Editing a nanobody against a mycobacterial aminotransferase

The target was an aminotransferase class-III family protein from Mycobacterium.

Target sequence: MIEADGLIARAAEYGRYLRARLDELAAEFPGLVLDVRGRGLMCAFSLPTTTDRDELIRRLWQRRVIVLPSGSDSVRFRPALTVSRAEIDEAAEAVRHAVEDLA

Starting nanobody, numbered sequentially along the chain: QVQLVESGGGLVRTGGSLRLSCAASGSTSNIIAIKWYRQAPGLQREWIATIRTKYGPAYASSVEGRFTGSRENEETVYLYLNNLEPEDTAVYYCEVAFRGSRERYWGQGTQVTVSS

The two are predicted to dock like this:
Amino acid sequence: MIEADGLIARAAEYGRYLRARLDELAAEFPGLVLDVRGRGLMCAFSLPTTTDRDELIRRLWQRRVIVLPSGSDSVRFRPALTVSRAEIDEAAEAVRHAVEDLA
Amino acid sequence: QVQLVESGGGLVRTGGSLRLSCAASGSTSNIIAIKWYRQAPGLQREWIATIRTKYGPAYASSVEGRFTGSRENEETVYLYLNNLEPEDTAVYYCEVAFRGSRERYWGQGTQVTVSS
Repeated sequence: MIEADGLIARAAEYGRYLRARLDELAAEFPGLVLDVRGRGLMCAFSLPTTTDRDELIRRLWQRRVIVLPSGSDSVRFRPALTVSRAEIDEAAEAVRHAVEDLA
Repeated sequence: QVQLVESGGGLVRTGGSLRLSCAASGSTSNIIAIKWYRQAPGLQREWIATIRTKYGPAYASSVEGRFTGSRENEETVYLYLNNLEPEDTAVYYCEVAFRGSRERYWGQGTQVTVSS
């Protein structure tokens, strides 16, 4: 109970951190990283086409970052409640590289 | 280093058309998307188009349907501006980025002026 409450508060803080990293990517890649959104650690964004989305998922898996398809053109994150800031930074950098390949 | 030259700007009447070009020269290996921005007087620079090498272009909603981008090769892109309005008056810039780099390179811009 108490341990779970601390993890929920931490998840909210680190979710805001993840969201901010994704917002930076949207600014860096206008027209490619779209509709950044999220609640806690459950963040998502869209790409211009389903082909872009599927290719992004494939490239992220190659870099050991797991994202899930959402709808026709979006991906969503579902990190563990115990995720570290370093792991979030690694994931964001992997997304950056994968988006560069689509650019 | 890379040099970027935008060209094709000018004075046109409302409803007119222009073709802008962006040519990169110098160290051009590993150029990824070439982007178009514009900056009207007193406003922040606005992204308007991303011209990709392998995939189709993306456009800002403010220009979609009127502006069309194309890529001739890895170093040269065009932006076709159609149905121009006075609000499109701005200096138009292209930006290049390189794979694996956070550095961004810009040209000097080309002026587009749309009269009533």

Every structure and outcome here came from a prediction model, and no binding was measured.

Step 1 made T50K in the binder's CDR2, and predicted affinity fell sharply. T50 had hydrogen-bonded to the backbone of target P30, in a loop. With lysine there, the complex could not be modelled reliably. A long, charged side chain may not fit where a short hydroxyl-bearing one reached the backbone. The starting design remained the running best.

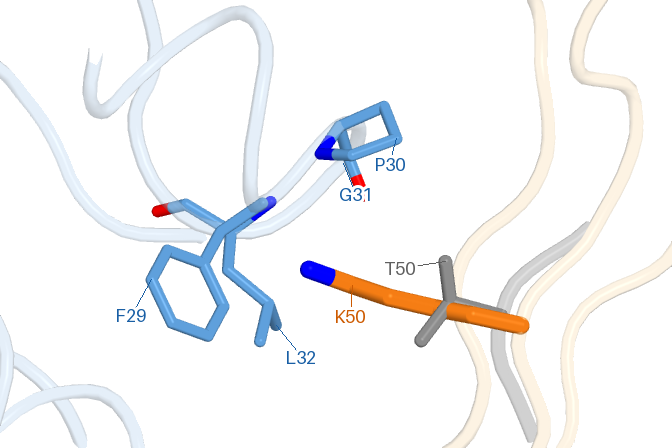
T50K near target F29, P30, G31 and L32, with the variant laid onto the earlier design's pose (old side chain gray, new one orange, target residues blue). Here and below, any dashes link polar atoms that lie close in one sampled model; the description keeps to bonds found in a majority of the models.

Step 2 combined I32L in CDR1 with A58Q in CDR2, and predicted affinity was much lower. Binder I32 had only grazed target E100 and A103, while A58 had rested against target G31. The variant had no dependable binding mode to inspect, and the loss could not be assigned to either edit. Both were dropped.

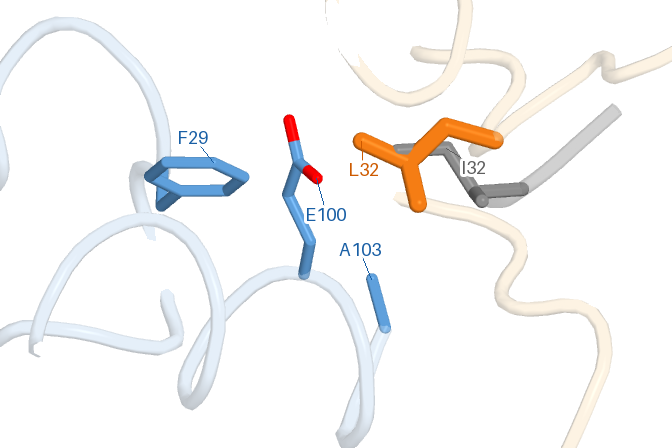
I32L beside target F29, E100 and A103.

In step 3, R52L in CDR2 brought a large fall in predicted affinity. Binder R52 had packed against target L32 and A103, formed a salt bridge with target D52 and hydrogen-bonded to the backbone of target L102. Leucine offers nonpolar surface but can make neither polar interaction, which probably explains why no convincing complex emerged. Arginine stayed.

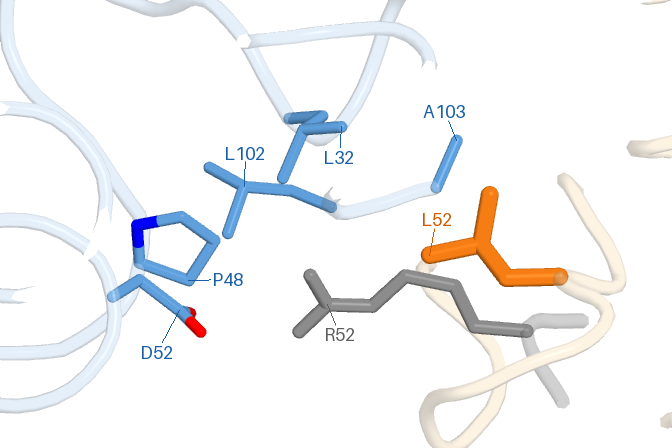
R52L among target L32, P48, D52, L102 and A103.

Step 4 tried G100L in CDR3, and predicted affinity dropped steeply. Binder G100 had used its backbone to hydrogen-bond to target E100, on a helix. The variant's placement was too uncertain to interpret. Glycine allows close approach and backbone angles that other residues disfavor, so leucine may have crowded the helix or reshaped the loop. The edit was discarded.

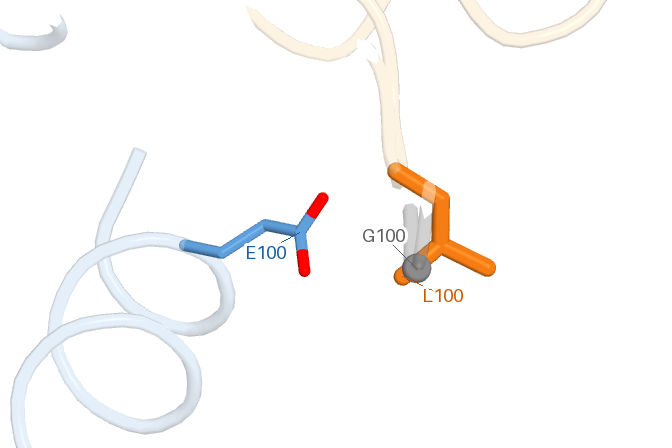
G100L next to target E100.

Step 5 made R99T/R102M, both in CDR3, and predicted affinity was far lower. Binder R99 had formed a salt bridge with target D101. Binder R102 had formed another with target E93 while lying against target R96, despite their like charges. No reliable complex was obtained. Removing two positive charges opposite a largely acidic helix was a plausible cause, although their separate effects were unknown. Neither edit was kept.

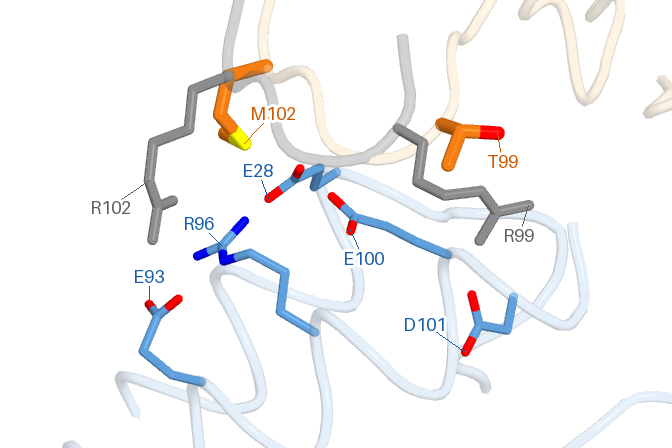
R99T and R102M with target E28, E93, R96, E100 and D101.

With R102Y alone in step 6, predicted affinity again fell a long way. Tyrosine could in principle stack against target R96 and relieve the repulsion, but it cannot form a salt bridge with target E93, and the model found no trustworthy arrangement. The result suggested that this position needed a positive charge, a flexible side chain or both. The starting design was still the running best.

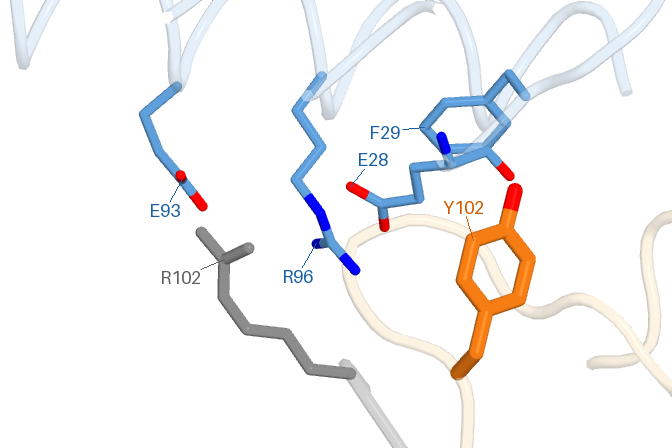
R102Y near target E28, F29, E93 and R96, with the variant laid onto the earlier design's pose.

Step 7 introduced K35F in CDR1, and predicted affinity rose. K35 had hydrogen-bonded to the backbone of target E28 and packed against target P30. F35 gave up the hydrogen bond but lay against both F29 and P30 of the target. Elsewhere, binder R104 picked up a hydrogen bond to the E28 backbone, and binder T50 gained contact with target L32. An aromatic ring probably suited this nonpolar patch better than a charge that is costly to bury. The K35F design became the running best.

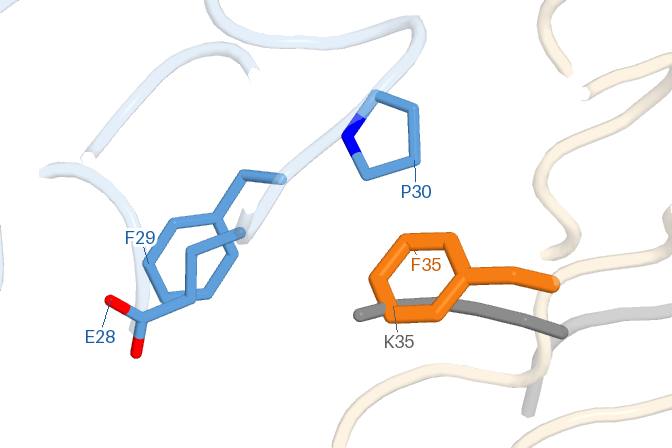
K35F beside target E28, F29 and P30.

Step 8 added R52E to that design, and predicted affinity was much lower. The binder moved to a different pose, where E52 packed and formed a salt bridge with target R63 but sat near the like charge of target D101. In the earlier pose, glutamate would have faced the acidic target D52, so repulsion may have driven the move. The new salt bridge evidently did not compensate, and the edit was dropped.

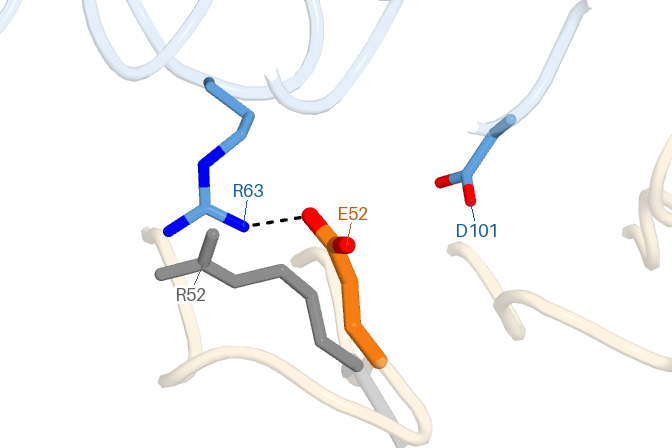
R52E with target R63 and D101, with the old binder laid onto the new pose.

Step 9 tried R52W, and predicted affinity fell. Tryptophan kept contact with target L32 and A103 and reached target F29 and G31, but lost the salt bridge to D52 and the hydrogen bond to L102. Binder K54 and Y55 gained contact with target A103, and Y55 hydrogen-bonded to the L102 backbone. Meanwhile, binder I32, F35 and T50 lost their packing against target E100, F29 and L32, respectively. The large ring seemed to rearrange its neighbors without replacing arginine's polar interactions, and R52 was retained.

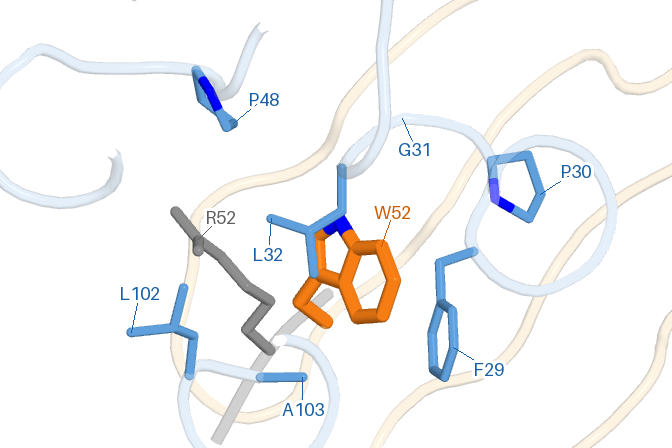
R52W among target F29, P30, G31, L32, P48, L102 and A103.

In step 10, I32V in CDR1 left predicted affinity about the same. In the running best, I32 packed against target E100 and A103, whereas valine, one carbon smaller, hardly reached them. That packing apparently contributed little, and the edit was not carried forward.

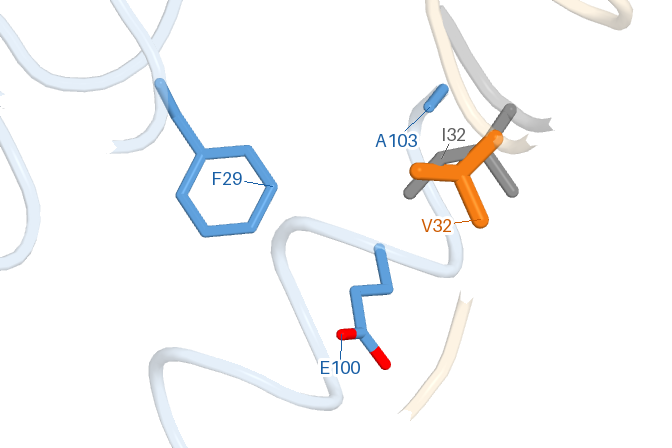
I32V beside target F29, E100 and A103.

Step 11 made T53V in CDR2, with no appreciable change in predicted affinity. Threonine and the similarly shaped valine both just brushed target A103. Exchanging a hydroxyl for a methyl group probably mattered little for a side chain so lightly engaged. T53 stayed.

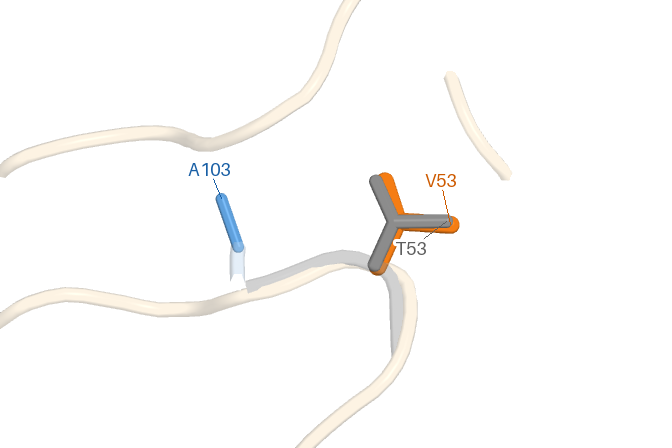
T53V next to target A103.

Step 12 paired R52F in CDR2 with F98R in CDR3, and predicted affinity fell sharply. F52 packed against target G31, L32 and A103 but lacked arginine's salt bridge and hydrogen bond. Binder position 98 made only glancing contact with target E100 before and after. Binder T50 lost target L32, Y55 shifted from target L102 to D52, and K54 gained target A103. This step alone could not divide the loss between the edits, and both were set aside.

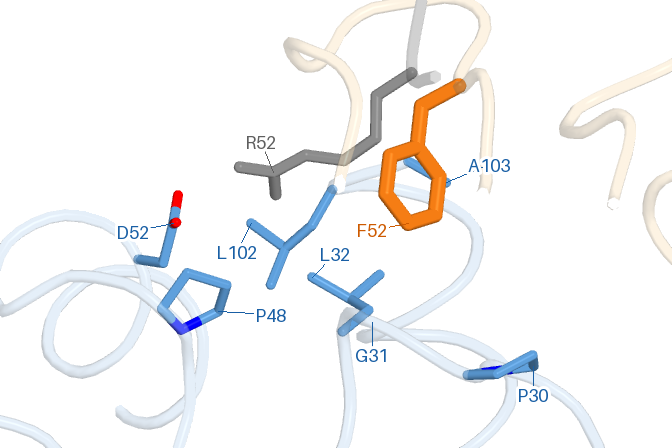
R52F among target P30, G31, L32, P48, D52, L102 and A103.

After R102K in step 13, predicted affinity was essentially unchanged. Lysine lost the salt bridge to target E93 and only skimmed target E28 and R96, so that particular bridge appeared dispensable. Set beside the methionine and tyrosine variants, this suggested that keeping a positive charge mattered more, though those had been made before K35F. The running best kept R102.

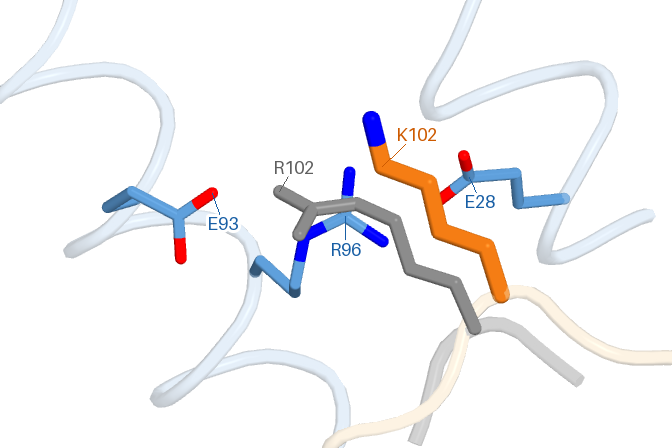
R102K with target E28, E93 and R96.

Step 14 made R52F by itself, and predicted affinity was lower. F52 lay against target G31 and L32, again without arginine's polar interactions. Binder T50 lost target L32, while K54 gained target A103. As with tryptophan, nonpolar packing seemed an incomplete substitute, and the edit was dropped. The fall was smaller than in step 12, implying that F98R had done additional harm there, which its faint contact with the target did not explain.

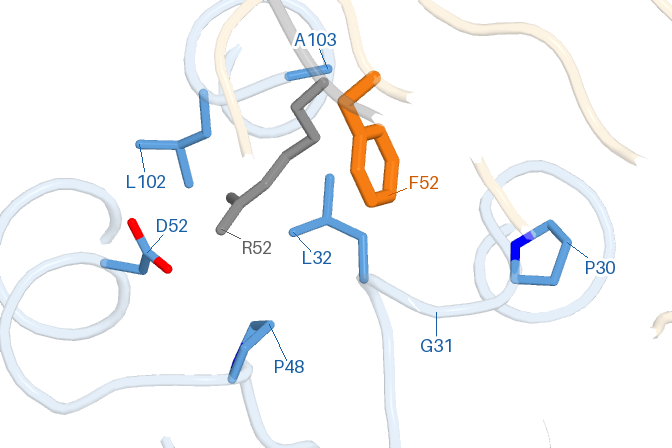
R52F with target P30, G31, L32, P48, D52, L102 and A103.

Step 15 made Y55G in CDR2, and predicted affinity was higher. Y55 had packed against target L102, while glycine scarcely touched L102 and A103. The neighboring binder K54, however, gained packing against target A103. That contact had also appeared in poorer variants, so it did not explain the rise alone. Removing the ring or freeing the backbone may have let CDR2 settle more comfortably around the end of the target chain. K35F/Y55G became the running best.

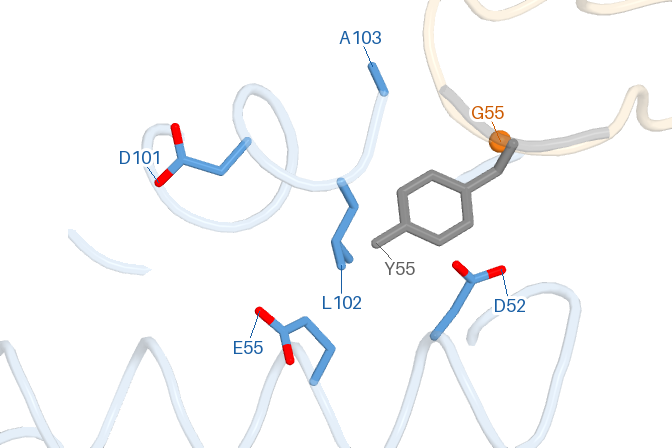
Y55G near target D52, E55, D101, L102 and A103.

Step 16 added I32F in CDR1 and A58Q in CDR2, and predicted affinity rose. F32 kept isoleucine's contacts with target E100 and A103 and extended to target F29. Q58 kept alanine's contact with target G31 and also reached target P48. Binder T53 gained a backbone-to-backbone hydrogen bond with target A103, and K54 packed against target L102. Against these gains, K54 came near the like charge of target R59, and binder R99 lost its salt bridge to target D101.

The larger side chains probably filled out the interface, but neither edit could be credited alone. A58Q had also been part of the large fall in step 2, so its effect there may have depended on the surrounding sequence, or I32L may have been responsible. Both new edits were kept.

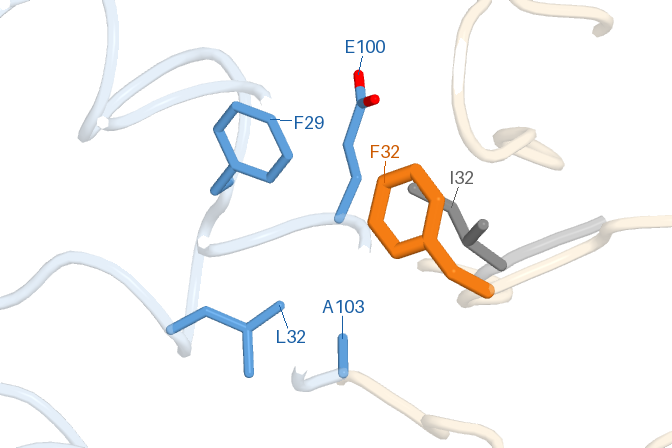
I32F beside target F29, L32, E100 and A103.

The best design overall was I32F/K35F/Y55G/A58Q. Its predicted affinity was far higher than that of the starting nanobody, and its interface was modelled with confidence.

Final sequence: QVQLVESGGGLVRTGGSLRLSCAASGSTSNIFAIFWYRQAPGLQREWIATIRTKGGPQYASSVEGRFTGSRENEETVYLYLNNLEPEDTAVYYCEVAFRGSRERYWGQGTQVTVSS

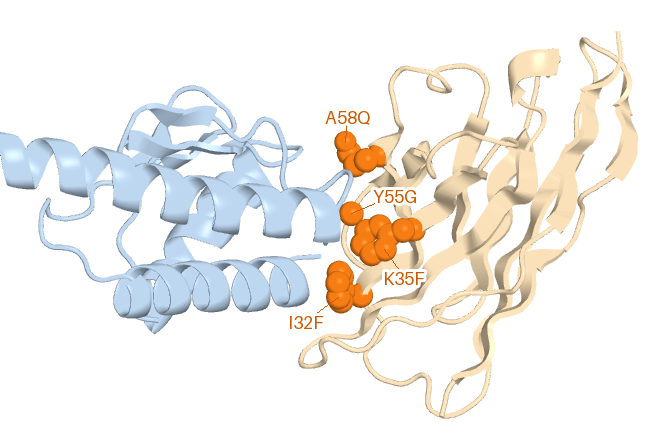
The whole final complex, with the target pale blue, the binder pale orange and the side chains that differ from the start as orange spheres.

The predictions favored a binder that covered the target's F29–L32 loop with mostly nonpolar surface. Phenylalanine at binder position 35 was the clearest example, alongside framework W47 and the small, hydrogen-bonding T50. F32 and Q58 extended this coverage and were favored as a pair. At the end of the target chain, the predictions favored arginine at binder position 52, which joined packing, a salt bridge to target D52 and a hydrogen bond to the target L102 backbone. Nearby, binder T53 and K54 bonded to the backbone of target A103, and glycine was preferred to tyrosine at binder position 55.

Along the target helix carrying E93 and E100, the predictions favored glycine at binder position 100 and arginine or lysine at 102, with binder R99 contacting target E100 and R104 pairing with target E28. They argued against lysine at binder position 50, acidic or hydrophobic replacements at 52, leucine at 100 and loss of the charge at 102, and less directly against arginine at 98.